Target: flavodoxin from Inconstantimicrobium porci

Target sequence: MRCHMKKICIIYWSCGGAVETLAKEMKKTAESLGESVLMKNVQDAEMVDVSDAEVIVLGSPSMNDGMIEQYDMEPFVDNLKNLKNKDKQVILYGTCAFSEDDFLDVWEKRLTDYGFNVVGKIAIKDSGSEEEIRMCRNIIGENC

Starting binder sequence: GLADEAIQILLDYLRENFGDDFDRRARSLIRPRETRPEQVKAIVANDFPDKDVAQRALALLRAA

Predicted starting complex, target first:
């Protein structure tokens, strides 16, 4: 029996493309490792989902200019600044067209300023290629 | 105009393919007072489920 099992919460916004595909692959990977996983579209997510988890995965496509999705993910993330327990590992991921798109760095800095420990960032340029899925799988395995 | 046509193409695809989950997926595309054209282009370019539909809509958005 493992000495430690992690509760993982995956919260994402997606129109139905790669951000959603990779959320599903990360959930599948974490479950195969024996972890307890909650996966929600951000519209269904609550602060208690984050509060109860040890690892938080947040996903959004880039909206350019350093922005995450603005109607559902942005207010959710803004509300995280008020979370009482920030002793959690955070993984950020999302889709962007160019390697110079720094939206994940902007997001990391914001969450670090809120007091969170960002331990991984995954920038996706394709539609969830096998290589990108492998990157997501590796990050999940590294943070068990 | 061309932008409205592009958005209708995207909404038709989402409605046809995701019926019960349409509203959730389409919110950023159907809130015109708060959705900037560049954000619509970003969603379509970076996270739309069908590449052919995305390319058609992007062509119209870029021409608008």

All structures and changes in binding described here are predictions, not measurements.

## Trial 1: p.Phe18His + p.Ala45Arg

Neither Phe18, in a binder loop, nor Ala45, in helix 3, steadily touches the target. Owing to these replacements, the modelled complex strengthens greatly, and the variant becomes the working design. His18 hydrogen-bonds to the backbone of target Gly16, and Arg45 lies against target Ala97 and Phe98. The broader interface probably helps, though neither replacement is tested alone.

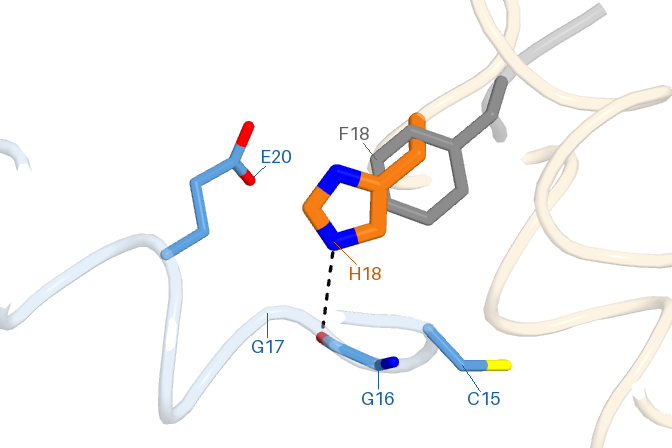
Binder p.Phe18His near target Cys15, Gly16 and Glu20, with the old side chain gray, the new one orange and target residues blue. Dashes in these pictures mark polar contacts in a single prediction; only those that persist from model to model count as bonds in the text.

## Trial 2: p.Ile43Gly + p.Asn46Trp

In helix 3, Ile43 nestles against target Trp13, Cys15 and Met63, while Asn46 hydrogen-bonds to target Ser62, Thr95 and Ala97. The complex bearing both replacements is predicted to be much looser than with the working design. No reliable pose emerges. Glycine may remove a hydrophobic anchor and destabilize the helix, and tryptophan may not fit the polar site.

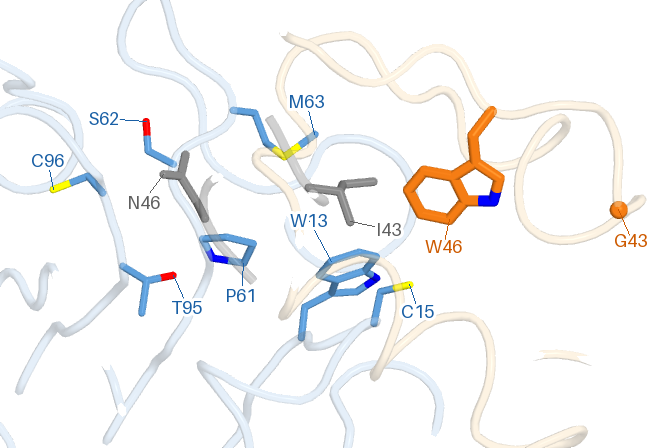
Binder p.Ile43Gly + p.Asn46Trp, overlaid on the earlier pose, near target Trp13, Met63 and Thr95.

## Trial 3: p.Gln39His + p.Ala42Lys

Gln39 and Ala42 of helix 3 both touch target Met63. According to the prediction, this variant binds about as well as the working design, which is retained. His39 moves to target Tyr71, Lys42 stays on Met63, and binder Ile43 loses Met63. These shifts may offset one another.

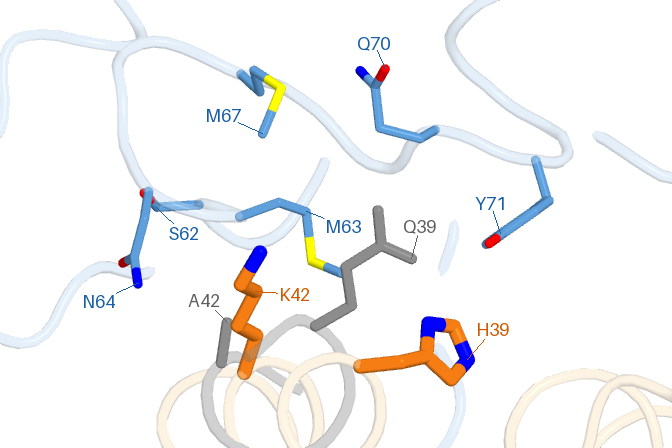
Binder p.Gln39His + p.Ala42Lys near target Met63 and Tyr71.

## Trial 4: p.Arg24Gln

Arg24 of helix 2 lies along target Asn41 and Gln43, hydrogen-bonding to Asn41 and the target's Ser14 backbone. As a variant of the working design, p.Arg24Gln is a much weaker predicted binder. Glutamine only grazes target Asn41, Gln43 and Asp44, suggesting that this polar, acidic patch needs arginine's reach or charge.

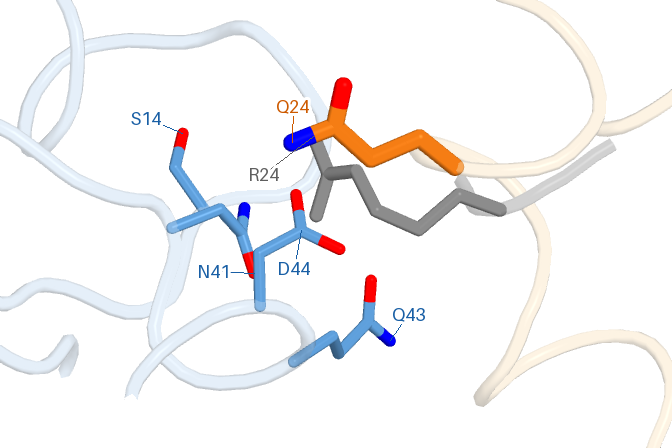
Binder p.Arg24Gln near target Ser14, Asn41, Gln43 and Asp44.

## Trial 5: p.Ser28Ala

Ser28 of helix 2 rests on target Trp13. With alanine there, the modelled complex holds about as before, and serine stays. Ala28 touches target Trp13 and Cys15, so the serine hydroxyl appears dispensable.

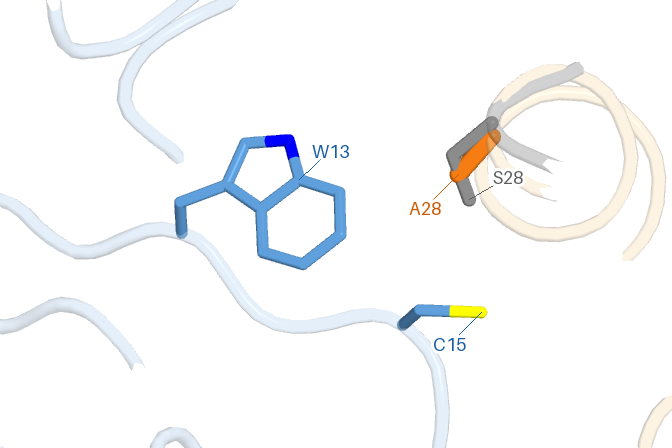
Binder p.Ser28Ala beside target Trp13 and Cys15.

## Trial 6: p.Arg25Phe

Arg25 of helix 2 forms a salt bridge with target Glu20 and hydrogen-bonds to the target's Cys15 backbone. The complex with the p.Arg25Phe binder is expected to be far looser than with the working design. The ring touches target Cys15, Gly16 and Glu20 but can make neither polar interaction, a likely cause of the loss. Binder Leu14 and His18 also lose contacts.

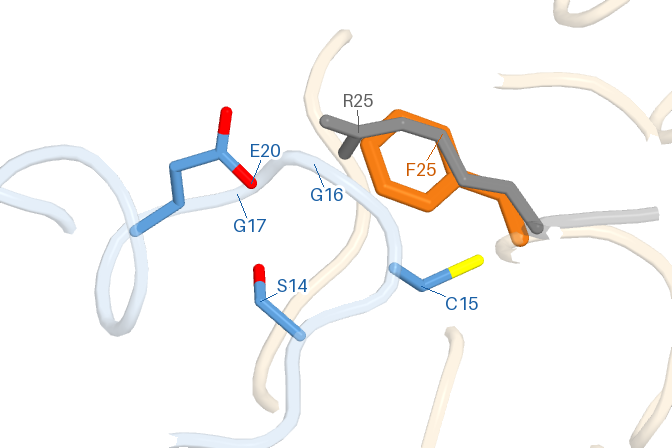
Binder p.Arg25Phe near target Cys15, Gly16 and Glu20.

## Trial 7: p.Gln39Thr

Gln39 of helix 3 leans on target Met63. The prediction has p.Gln39Thr binding much like the working design, so it is not adopted. The shorter threonine scarcely reaches Met63, which suggests that this contact contributes little.

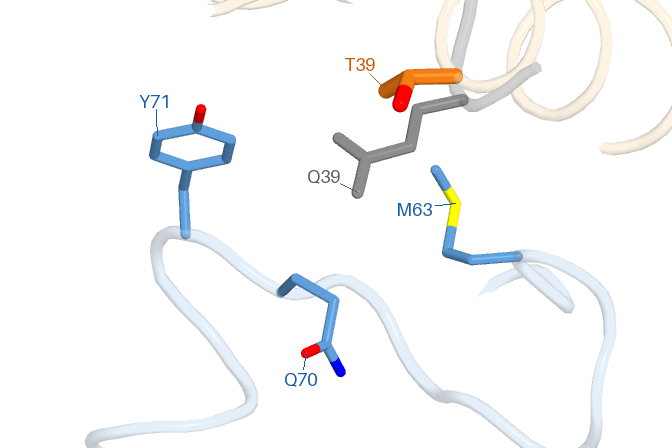
Binder p.Gln39Thr near target Met63, Gln70 and Tyr71.

## Trial 8: p.Glu38Asp + p.Ala42His

In helix 3, Glu38 has no lasting target contact and Ala42 touches target Met63. The variant is predicted to be about as effective a binder as the working design, which stands. Asp38 remains free, while His42 reaches target Met63 and Asn64. Position 42 seems to have room for bulk without profiting from it.

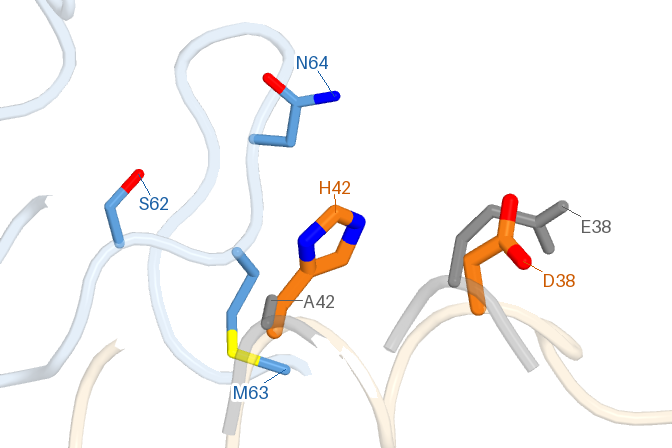
Binder p.Glu38Asp + p.Ala42His near target Ser62, Met63 and Asn64.

## Trial 9: p.Ser28Asn

Ser28 of helix 2 contacts only target Trp13. Owing to p.Ser28Asn, the computed complex strengthens, and this becomes the working design. Asn28 keeps Trp13, adds target Cys15 and hydrogen-bonds to target Gln43. Binder Arg24 trades its hydrogen bonds for a salt bridge with target Asp44, and binder Arg31 and Pro32 engage target Glu69 and Tyr71, respectively. The longer amide probably helps by combining packing with a polar contact, though the neighboring adjustments may contribute.

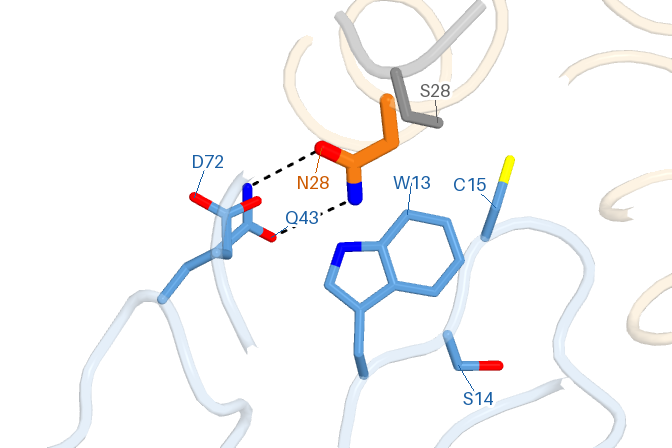
Binder p.Ser28Asn near target Trp13, Cys15 and Gln43.

## Trial 10: p.Asp47Leu

Asp47 of helix 3 hydrogen-bonds to target Ser14 and to the target backbone from Cys15 through Val19. The complex bearing p.Asp47Leu is predicted to be far looser than with the working design, and the binder cannot be placed with confidence. Flavodoxins normally cradle their flavin cofactor's phosphate in this loop. Aspartate plausibly mimics that anion, accepting hydrogen bonds that a leucine side chain cannot.

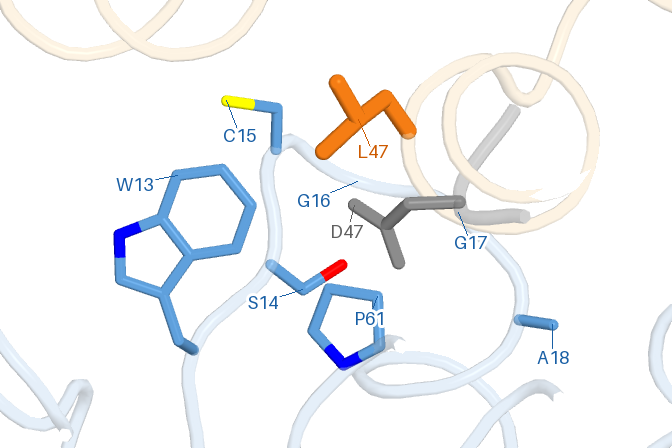
Binder p.Asp47Leu beside target Ser14, Cys15, Gly16, Gly17 and Ala18.

## Trial 11: p.Arg36Tyr + p.Glu38Ser

Arg36, in a binder loop, hydrogen-bonds to target Gln70, while Glu38 of helix 3 brushes target Asn64. According to the prediction, the variant binds about as well as the working design, and it is set aside. Tyr36 merely skims target Tyr71, and Ser38 remains marginal at Asn64. The bond to Gln70 therefore looks expendable.

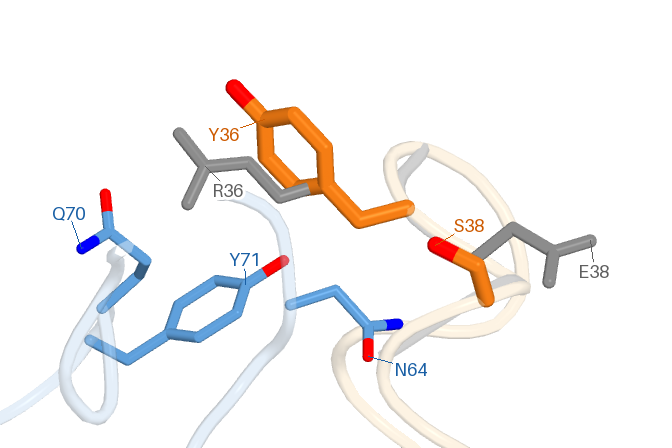
Binder p.Arg36Tyr + p.Glu38Ser near target Asn64, Gln70 and Tyr71.

## Trial 12: p.His18Gln + p.Pro49Leu

Both positions lie in binder loops: His18 bonds to the backbone of target Gly16, and Pro49 covers target Gly17 and Ala18. This variant of the working design is a far weaker predicted binder. Gln18 makes no stable contact, Leu49 keeps only Gly17, and binder Asp21 and Arg25 approach like charges at target Glu20 and Lys24. A poorer fit around the target loop may be responsible, through either replacement or both.

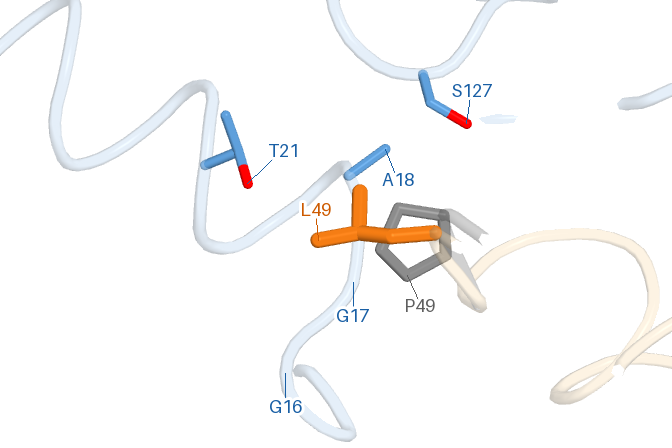
Binder p.Pro49Leu near target Gly16, Gly17 and Ala18.

## Trial 13: p.His18Phe + p.Pro32Tyr

Binder His18, bonded to target Gly16, reverts to its starting residue, while Pro32 of helix 2, which touches target Tyr71, becomes tyrosine. The modelled complex stays about as strong, and the working design is unchanged. Phe18 rests on Gly16. Tyr32 contacts target Met63 and Tyr71 and hydrogen-bonds to target Glu69 and the Gln70 backbone, but binder Arg31 loses its salt bridge with Glu69. Gains and losses may cancel.

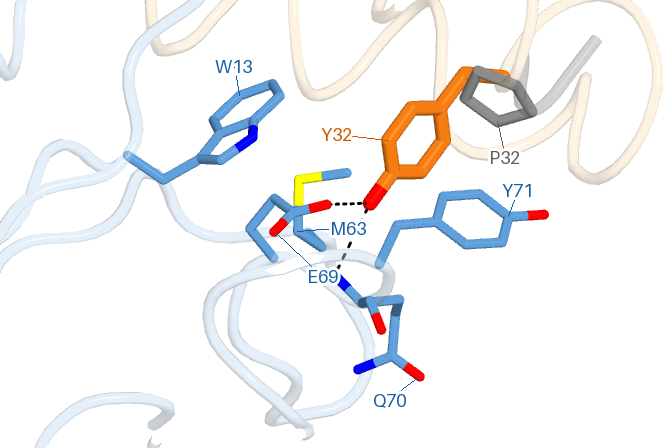
Binder p.Pro32Tyr near target Met63, Glu69, Gln70 and Tyr71.

## Trial 14: p.Arg25Lys

Arg25 of helix 2 pairs with target Glu20 and bonds to the target's Cys15 backbone. The complex with the p.Arg25Lys binder is expected to be about as tight as with the working design, which keeps arginine. Lysine loses the backbone bond but preserves the salt bridge and the packing against Cys15. Set beside phenylalanine, this points to positive charge as the feature that matters.

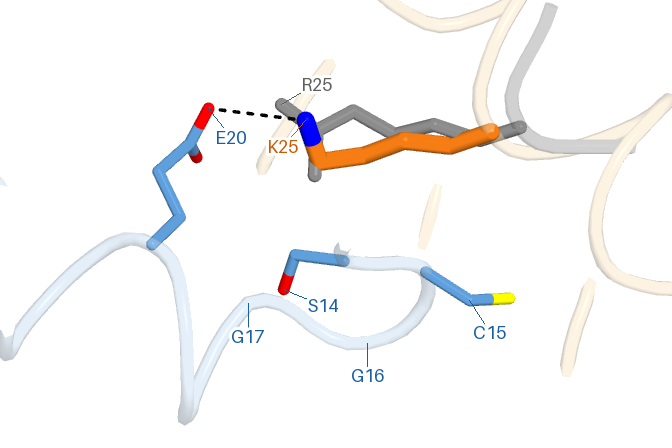
Binder p.Arg25Lys near target Cys15 and Glu20.

## Trial 15: p.Arg24Met + p.Arg25Pro

These helix 2 arginines form salt bridges with target Asp44 and Glu20, respectively. The prediction has the variant binding far worse than the working design. Met24 still touches target Asn41 and Gln43, and Pro25 meets target Cys15 and Gly16, but both salt bridges vanish. Lost charge is a likely cause, and proline may also distort the helix.

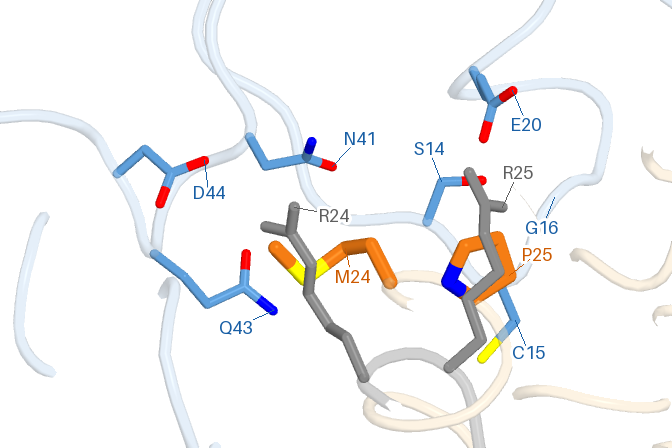
Binder p.Arg24Met + p.Arg25Pro near target Cys15, Glu20, Asn41 and Asp44.

## Trial 16: p.Arg36Phe + p.Asp47Gln

Binder loop residue Arg36 bonds to target Gln70, and Asp47 of helix 3 sits in the target loop spanning Ser14 to Val19. This variant of the working design is computed to be a much weaker binder, with no dependable pose. Since position 36 tolerates tyrosine, suspicion falls mainly on Gln47, which is longer than aspartate and uncharged.

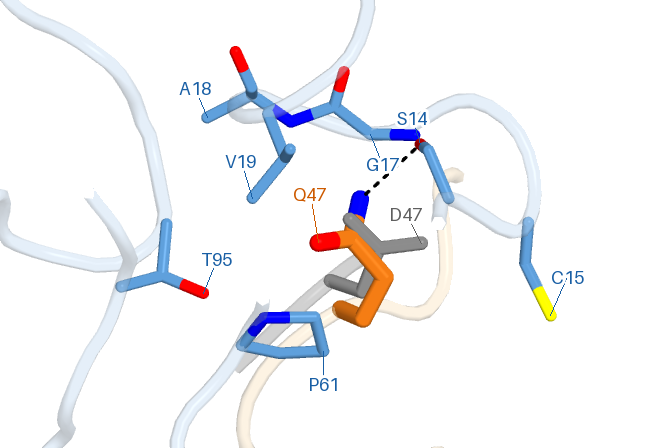
Binder p.Asp47Gln near target Ser14, Gly17, Ala18 and Val19.

## Trial 17: p.Arg36Pro

Arg36 reaches target Gln70 from the loop before helix 3. Owing to p.Arg36Pro, the predicted complex weakens sharply. Pro36 makes only glancing contact with target Tyr71, and the binder's Leu14, His18 and Arg24 lose or change partners. Tyrosine also gives up Gln70, without evident cost, so proline's backbone constraint is the likelier cause, perhaps by shifting how the helices sit.

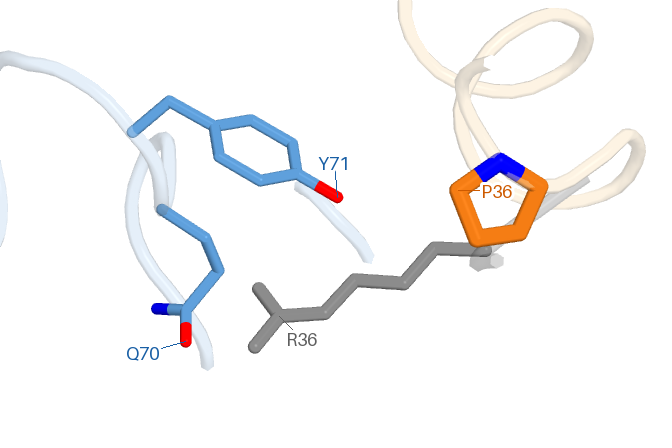
Binder p.Arg36Pro near target Gln70 and Tyr71.

## Trial 18: p.Leu29Tyr + p.Ala42Leu

Leu29 of helix 2 touches target Cys15, and Ala42 of helix 3 touches target Met63. The complex bearing both replacements is predicted to be looser than with the working design. Tyr29 hardly meets Cys15, Leu42 adds target Asn64, and binder Arg45 loses target Phe98. Because position 42 accepts other large residues, a poor fit of Tyr29 is plausible, but the effects are not separated.

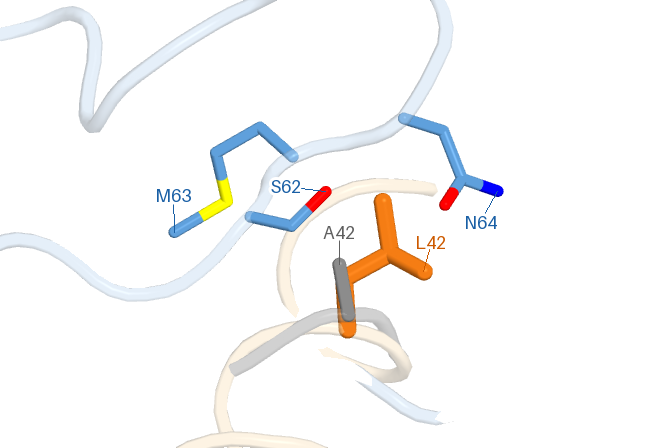
Binder p.Ala42Leu near target Ser62, Met63 and Asn64.

## The resulting design

The best design, from trial 9, carries p.Phe18His + p.Ser28Asn + p.Ala45Arg and is predicted to bind far better than the starting binder.

Final sequence: GLADEAIQILLDYLRENHGDDFDRRARNLIRPRETRPEQVKAIVRNDFPDKDVAQRALALLRAA

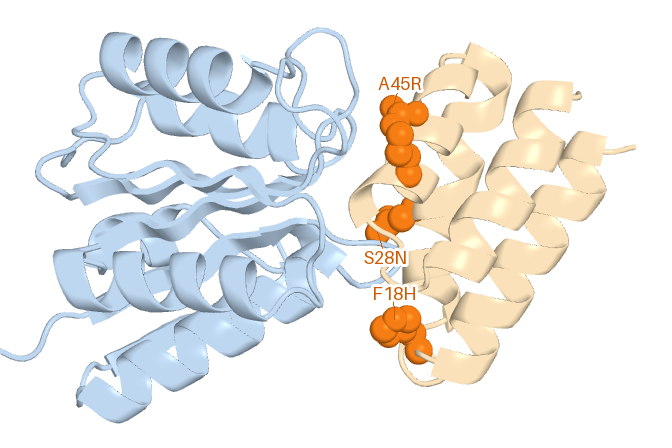
The final complex, with the target pale blue, the binder pale orange and side chains that differ from the start as orange spheres.

## What the target wants

The predictions favor a binder that places Asp47 in the target loop from Ser14 to Val19. On helix 2, they favor Arg24 near target Asp44, arginine or lysine at 25 facing target Glu20, and Asn28 between target Trp13, Cys15 and Gln43. They also support the binder's hydrophobic Ile43 with polar Asn46, and His18 with Arg45, though each pair is judged only jointly. Keeping binder Leu29 and Pro49 looks prudent on similarly paired evidence.

Binder positions 38, 39 and 42 appear permissive, and extra contacts there bring no clear predicted gain. The predictions argue against a neutral side chain at binder position 47, loss of positive charge at 24 or 25, and proline at 36.